This target is a HEPN domain-containing protein from Pseudomonadota, and the sequence used here may be just one domain of it. HEPN domains are small helical folds, many of them found in proteins that cut RNA.

The target chain: MKLTALEIAERQLITALQMWRDGDFISCITLAGAAEEILGKRMRKLGLEPSFDNIKETIVKFARHLGEHEPNIDKTIADLMNLTRNELKHYAGDESLEFDIKADAEEMLERAVSNYTSLTGKLPEGILHFWDTPNGT

The starting binder, a 68-residue minibinder made of three helices: MKKVIYNILKKFLGDDDDDEKIEKIAAKVTKIIKKYLRKKALKVAGGNTDLADEEDYLWSQLEEALKQ

Predicted structure:
Amino acid sequence: MKLTALEIAERQLITALQMWRDGDFISCITLAGAAEEILGKRMRKLGLEPSFDNIKETIVKFARHLGEHEPNIDKTIADLMNLTRNELKHYAGDESLEFDIKADAEEMLERAVSNYTSLTGKLPEGILHFWDTPNGT
Amino acid sequence: MKKVIYNILKKFLGDDDDDEKIEKIAAKVTKIIKKYLRKKALKVAGGNTDLADEEDYLWSQLEEALKQ
């Protein structure tokens, strides 16, 4: 099977939207995160700004407005934005983790959908069900 | 995003406000930022990168939310 990066990310995103519909938020955030990353790398190669970069830059400006002067606040915000996805991929500890997994999956889906629409001009299959959530369009 | 915004607000507002009030402000700030980012994405997709009015509206709304 020969697949482009866009075809890979599109399949992952459509499946993540189905997992959202089914309430499987752990699998949803994992697949949405993979799609978000593939699409974001493609956007940077084309000179477009991925959703992650837009969100991070806006939150950094907000922190600066409140008086944040820490020079590495950009990295701190980036790490917080990716925390749940990274823990779900790499956690090797013995203690239970606590997440608001639905909220975190929603955020990752929004990032992935935004990247997809910016690259393709299209809406992904399954988007209407996602938009019926409290934080949808 | 809301958790990130909450952490920022807690650092700068936490001495005078309880956690429930900070949570409400974080939720409102999160909605304002998401609306701005969504509108920015639509304008950029349409080929328009002039966001001065949208940024002015963003900061006006954020300042209003912080007064809560």

The site is mostly helical, with a greasy middle and charged edges. Phe62 of the target sits at its heart, with Ile55, Ile59, Leu66, Ile77 and Leu80 around it. Glu68 lies on a neighboring loop, and Glu107 and Glu110 add more negative charge. The starting binder lays hydrophobic side chains from all three helices over Phe62 and places lysines near the glutamates.

Everything here, poses and changes in binding alike, is computed; nothing has been measured. Each trial mutates the parent sequence, meaning the best design so far, and a mutation is carried forward only if it is predicted to improve on that parent.

Trial 1 is leucine 62 to alanine. Leu62, on the binder's third helix, packs against the target's Phe62. Predicted outcome: a large loss of affinity. The parent sequence stays. The complex no longer settles into a dependable pose, perhaps because alanine is too small to cover Phe62.

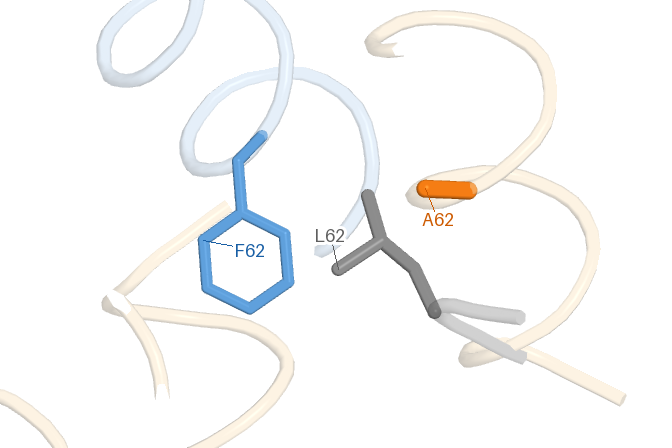
Close-up of leucine 62 to alanine with the target's Phe62; the old side chain is gray, the new one orange and the target blue. Here and below, any dashes link polar atoms that lie close in one sampled model; the text counts only contacts that most of the models share.

Trial 2 is lysine 3 to tyrosine. Lys3, on the first helix, only grazes the target's Phe99 and Asp100. The way I see it, this mutation is a predicted non-event for binding, so the parent stays. Tyr3 leans lightly toward Leu80 and Leu83 instead, and the binder's Lys40 picks up packing on Asn54. One marginal contact has probably replaced another.

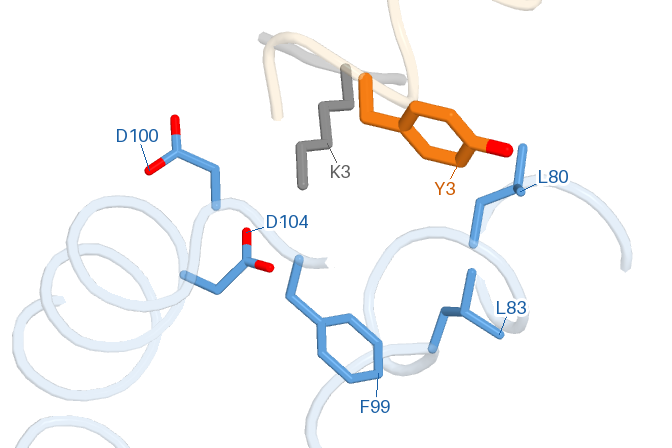
Close-up of lysine 3 to tyrosine, with Leu80, Leu83, Phe99, Asp100 and Asp104 of the target.

Trial 3 is leucine 66 to isoleucine. Leu66, near the end of the third helix, packs on the target's Phe62 and Leu66. The mutation likely makes the binder neither tighter nor looser than the parent sequence, which is kept. Ile66 still covers Phe62 but loses target Leu66, while the binder's Glu63 now packs on His65. The two side chains are equally greasy and equal in size, which may be why little changes.

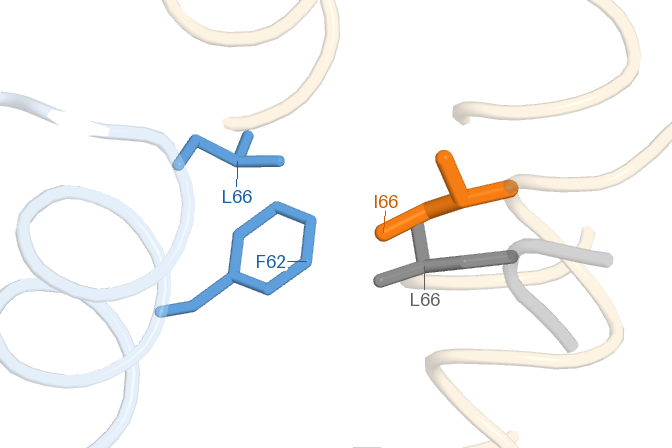
Close-up of leucine 66 to isoleucine, with the target's Phe62 and Leu66.

Trial 4 is isoleucine 33 to leucine. Ile33, on the second helix, packs on the target's Thr58. Predicted outcome: a large loss of affinity. The parent is unchanged. Leu33 reaches Ile59 and Phe62 instead, and the whole binder shifts. Since greasiness is nearly the same, the side chain's shape is the likelier problem.

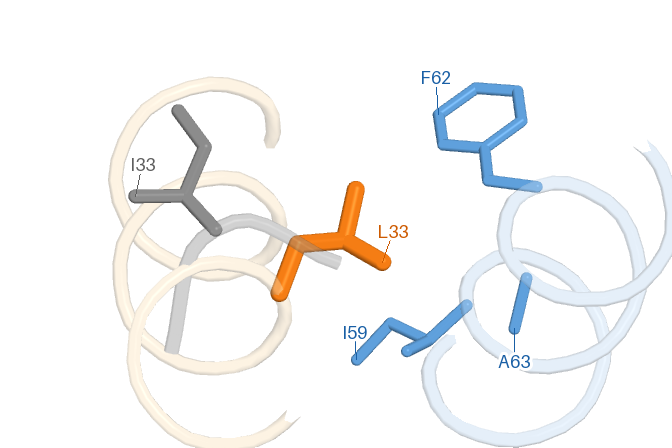
Close-up of isoleucine 33 to leucine, with Ile59, Phe62 and Ala63 of the target.

Trial 5 is phenylalanine 12 to aspartate. Phe12, on the first helix, packs on the target's Leu66, Gly67 and Glu68. The way I see it, this is a heavy predicted loss for binding, and the parent stays. The binder lands in a different pose, where Asp12 has no lasting contact with the target. A negative charge is probably a poor neighbor for Glu68.

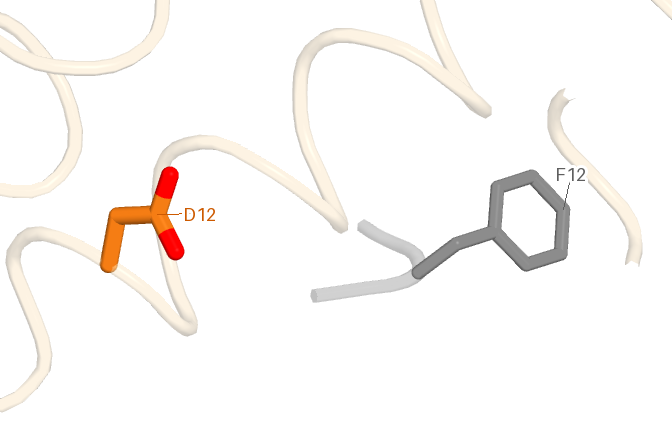
Close-up of phenylalanine 12 to aspartate, with no target residue near enough to be drawn.

Trial 6 is lysine 11 to glutamine. Lys11, also on the first helix, forms a salt bridge with the target's Glu68. The mutation likely makes the binder much looser than the parent sequence, which is retained. No trustworthy pose emerges. Glutamine is polar but uncharged, so it can't replace the salt bridge.

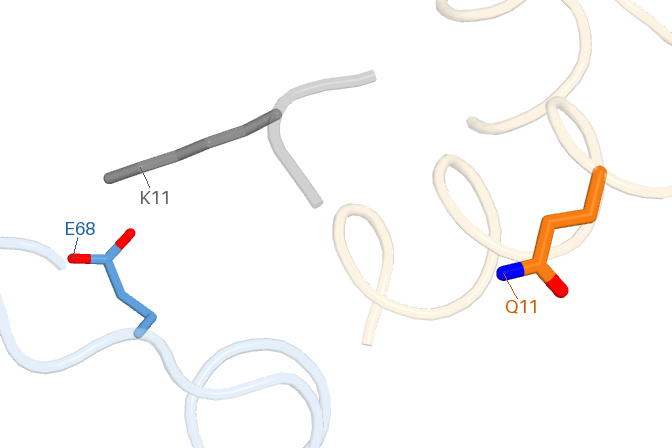
Close-up of lysine 11 to glutamine, with the target's Glu68.

Trial 7 pairs isoleucine 5 to leucine with lysine 34 to leucine. Ile5, on the first helix, packs on the target's Ile59 and Phe62; Lys34, on the second, forms salt bridges with Glu107 and Glu110. Predicted outcome: a large loss of affinity. The parent stays. The pose becomes unreliable. Losing Lys34's positive charge beside two glutamates may contribute, but the pair can't be separated here.

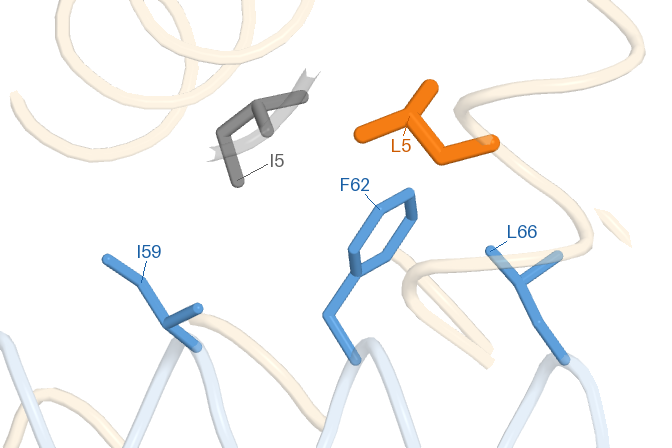
Close-up of isoleucine 5 to leucine, with Ile59, Phe62 and Leu66 of the target.

Trial 8 pairs arginine 38 to tyrosine with leucine 62 to asparagine. Arg38, on the second helix, lightly brushes the target's Glu110, and Leu62 packs on Phe62. The way I see it, the pair is a predicted non-event for binding, and the parent is kept. Tyr38 finds no steady partner, but Asn62 still packs on Phe62. Elsewhere, binder Leu66 lets go of Phe62 while Ile8, Ile33 and Tyr36 gain contacts. Asparagine is bulkier than alanine, which may help it keep its place.

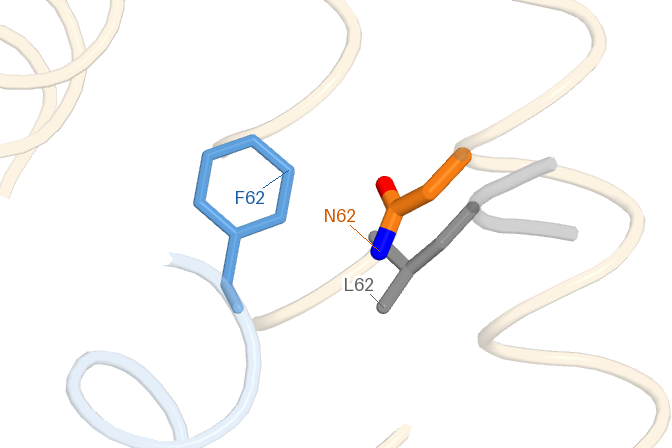
Close-up of leucine 62 to asparagine, with the target's Phe62.

Trial 9 pairs methionine 1 to asparagine with tryptophan 59 to glutamate. Met1, in the loop at the start of the chain, packs on the target's Ile55, and its backbone hydrogen-bonds to Glu107. Trp59, on the third helix, packs on Lys61, Phe62 and His65. Together the mutations likely make the binder much looser than the parent sequence, which stands. No reliable pose remains. Both changes swap greasy surface for polar, though their shares can't be told apart.

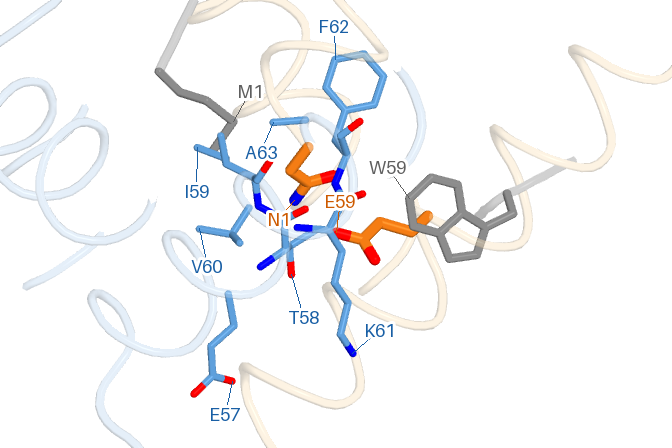
Close-up of tryptophan 59 to glutamate and methionine 1 to asparagine, with target residues Glu57 through Ala63.

Trial 10 is isoleucine 8 to methionine. Ile8, on the first helix, packs on the target's Phe62 and Ala63. Predicted outcome: a large loss of affinity. The parent stays. The prediction can't place the complex with confidence. Methionine is longer and more flexible, and may fit this spot less well.

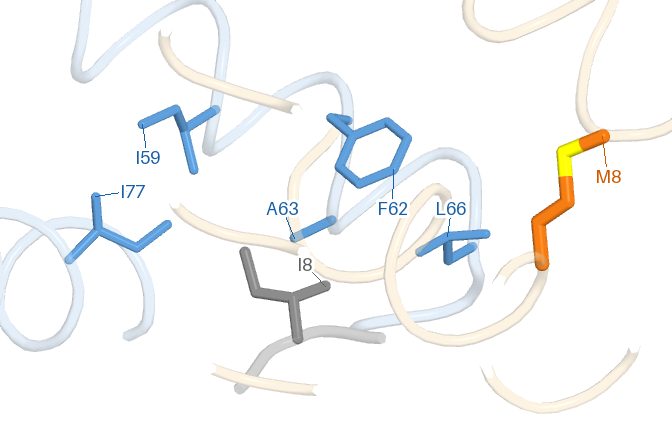
Close-up of isoleucine 8 to methionine, with Ile59, Phe62, Ala63, Leu66 and Ile77 of the target.

Trial 11 is isoleucine 5 to methionine. Ile5 packs on the target's Ile59 and Phe62. The way I see it, this too is a heavy predicted loss for binding, leaving the parent as it was. Again the pose can't be trusted. Methionine is still greasy, so shape or flexibility is the more likely trouble.

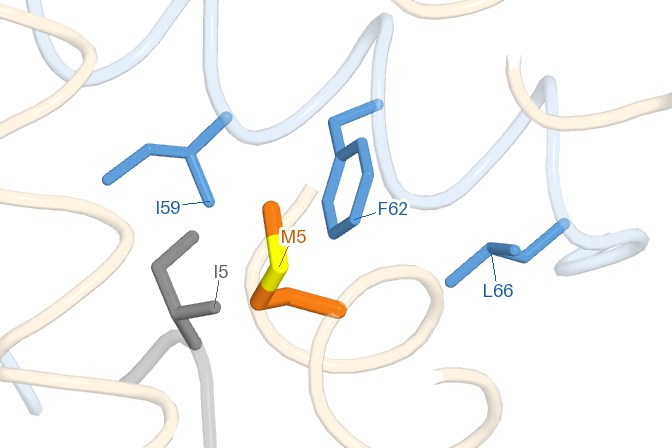
Close-up of isoleucine 5 to methionine, with the target's Ile59, Phe62 and Leu66.

Trial 12 is tyrosine 36 to phenylalanine. Tyr36, on the second helix, makes only slight contact with the target's Thr58. The mutation likely makes the binder much looser than the parent sequence, which is kept. The pose is lost, yet all that goes is one hydroxyl group. So slight a contact doesn't explain so large an effect.

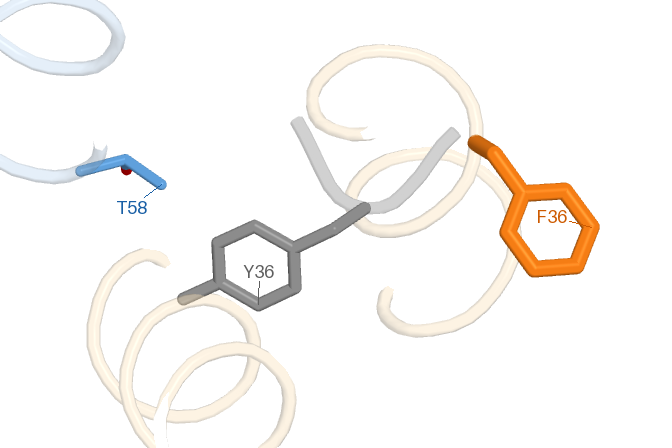
Close-up of tyrosine 36 to phenylalanine, with the target's Thr58.

Trial 13 pairs valine 4 to isoleucine with phenylalanine 12 to histidine. Val4, on the first helix, packs on the target's Ile59, Ile77 and Leu80; Phe12 packs on Leu66, Gly67 and Glu68. Predicted outcome: a gain of affinity. Both mutations enter the parent sequence. Ile4 now packs on Leu80 and Met81. His12 keeps all of Phe12's packing, and its side chain adds hydrogen bonds to the backbone of Leu66 and to Glu68. Those polar contacts are a plausible source of the gain, but Ile4 may share the credit.

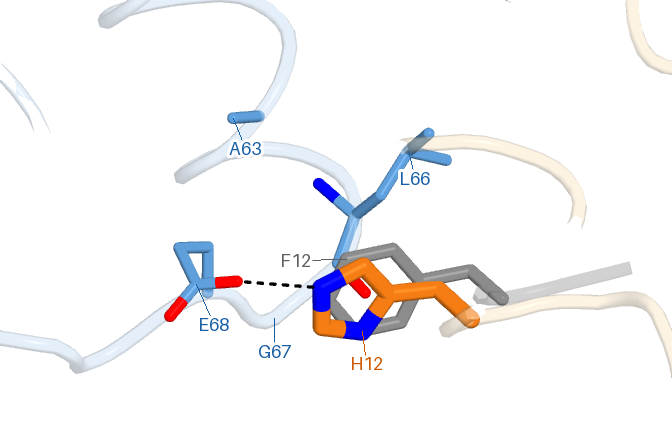
Close-up of phenylalanine 12 to histidine, with Ala63, Leu66, Gly67 and Glu68 of the target.

Trial 14 pairs lysine 11 to tryptophan with leucine 62 to glutamate. Lys11 holds its salt bridge with the target's Glu68, and Leu62 packs on Phe62. The way I see it, the pair is a heavy predicted loss for binding, and the parent stays. Trp11 turns to Leu80, while Glu62 still touches Phe62. His12 loses its hydrogen bond to the backbone of Leu66, and a new salt bridge from the binder's Glu55 to Lys61 doesn't make up the difference. The missing positive charge near Glu68 is one likely factor.

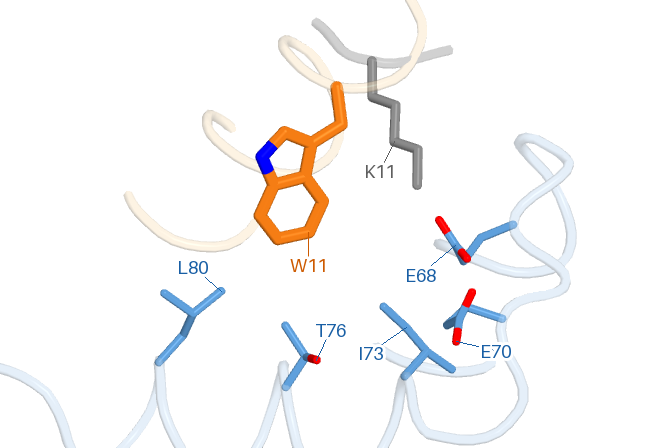
Close-up of lysine 11 to tryptophan, with Glu68, Glu70, Ile73, Thr76 and Leu80 of the target.

Trial 15 pairs isoleucine 4 to lysine with histidine 12 to serine. Ile4 packs on the target's Leu80 and Met81; His12 packs and hydrogen-bonds around Leu66 and Glu68. The pair likely makes the binder much looser than the parent sequence, which is unchanged. Lys4 gains salt bridges with Asp104 and Glu107, but Ser12 hardly reaches the target, the pose shifts, and Ile5 and Ile8 come off Phe62. Serine is probably too small to do histidine's work.

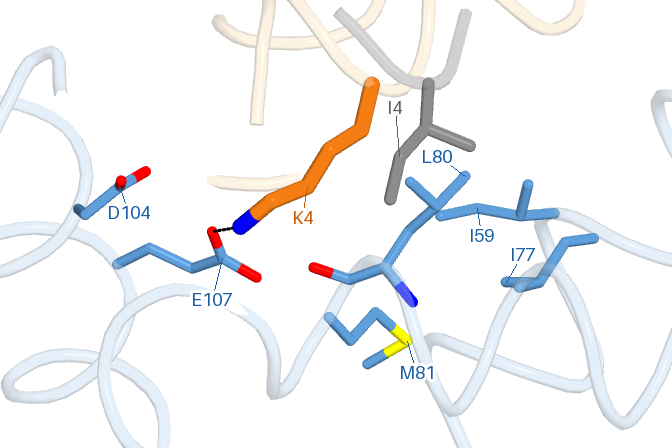
Close-up of isoleucine 4 to lysine, with Ile59, Ile77, Leu80, Met81, Asp104 and Glu107 of the target.

Trial 16 pairs isoleucine 33 to valine with leucine 62 to glycine. Ile33 packs on the target's Thr58, and Leu62 on Phe62. Predicted outcome: a large loss of affinity. The parent stays. No dependable pose survives. Both side chains shrink, and glycine leaves nothing to cover Phe62, though the two effects can't be divided.

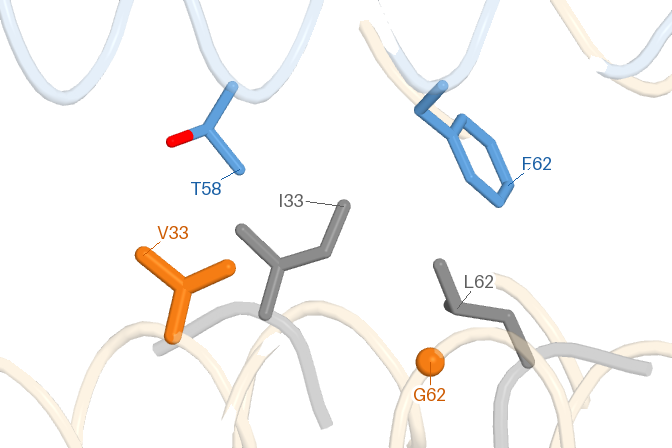
Close-up of leucine 62 to glycine and isoleucine 33 to valine, with the target's Thr58 and Phe62.

Trial 17 is leucine 37 to histidine. Leu37, on the second helix, packs on the target's Asn54 and Ile55. The way I see it, this mutation is a predicted gain for binding, and it joins the parent sequence. His37 keeps both contacts and adds a hydrogen bond to Thr58, which leucine can't form. Nearby, Lys34 forms a salt bridge with Glu106, Leu42 packs on Trp131 and Ala45 on Thr117.

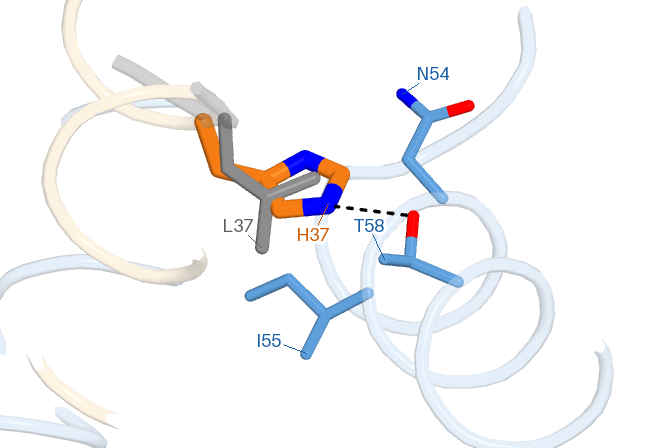
Close-up of leucine 37 to histidine, with Asn54, Ile55 and Thr58 of the target.

Trial 18 pairs glutamate 55 to lysine with aspartate 56 to glutamate. Both sit on the third helix; Glu55 forms a salt bridge with the target's Lys61, while Asp56 has no steady contact. The pair likely makes the binder neither tighter nor looser than the parent sequence, which stays. Neither new side chain holds on to the target, so the lost salt bridge probably matters little in this model.

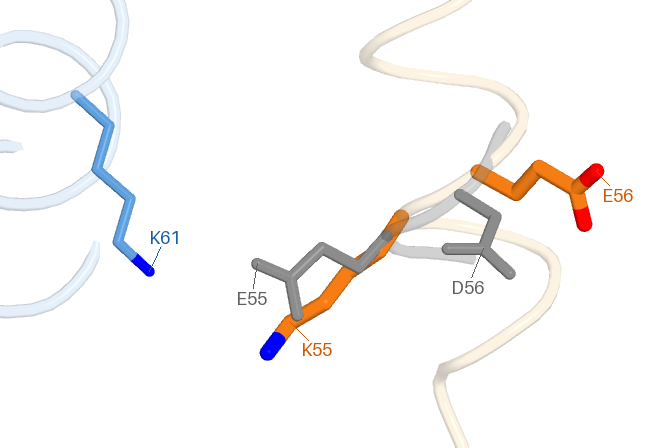
Close-up of glutamate 55 to lysine and aspartate 56 to glutamate, with the target's Lys61.

The best design is therefore the parent from trial 17, carrying isoleucine 4, histidine 12 and histidine 37. It is predicted to bind far better than the starting binder, in a confidently modeled pose.

The final binder: MKKIIYNILKKHLGDDDDDEKIEKIAAKVTKIIKKYHRKKALKVAGGNTDLADEEDYLWSQLEEALKQ

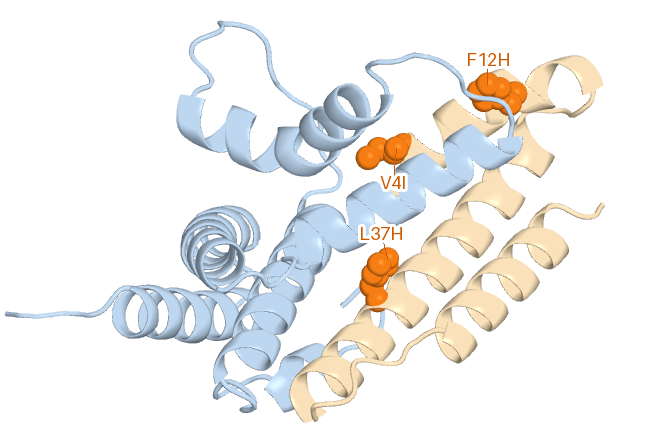
The whole final complex, target pale blue and binder pale orange, with the side chains that differ from the start as orange spheres.

What does this target want from a binder? The predictions favor a snug greasy cover over Phe62. Isoleucine looks best at positions 5 and 8, where methionine alone is predicted to be costly, and at 33, where leucine is. Position 62 needs some bulk: alanine fares badly, while asparagine passes in company with another change. Position 66 accepts leucine or isoleucine.

Around that core, the predictions favor side chains matched to their polar neighbors. Position 11 wants a positive charge facing Glu68. Position 12 wants an aromatic ring, and histidine, which can also hydrogen-bond, appears in the better design; aspartate is best avoided there. Histidine at 37 has the clearest support, since it was tried alone. Isoleucine at 4 arrived alongside histidine 12, so its own value is unsettled. Keeping Lys34, Trp59 and Met1 looks prudent, though they were only changed in pairs. Tyr36 should stay too, even if its contacts don't say why. Positions 3, 55 and 56 look freer, and so are better places to adjust other properties.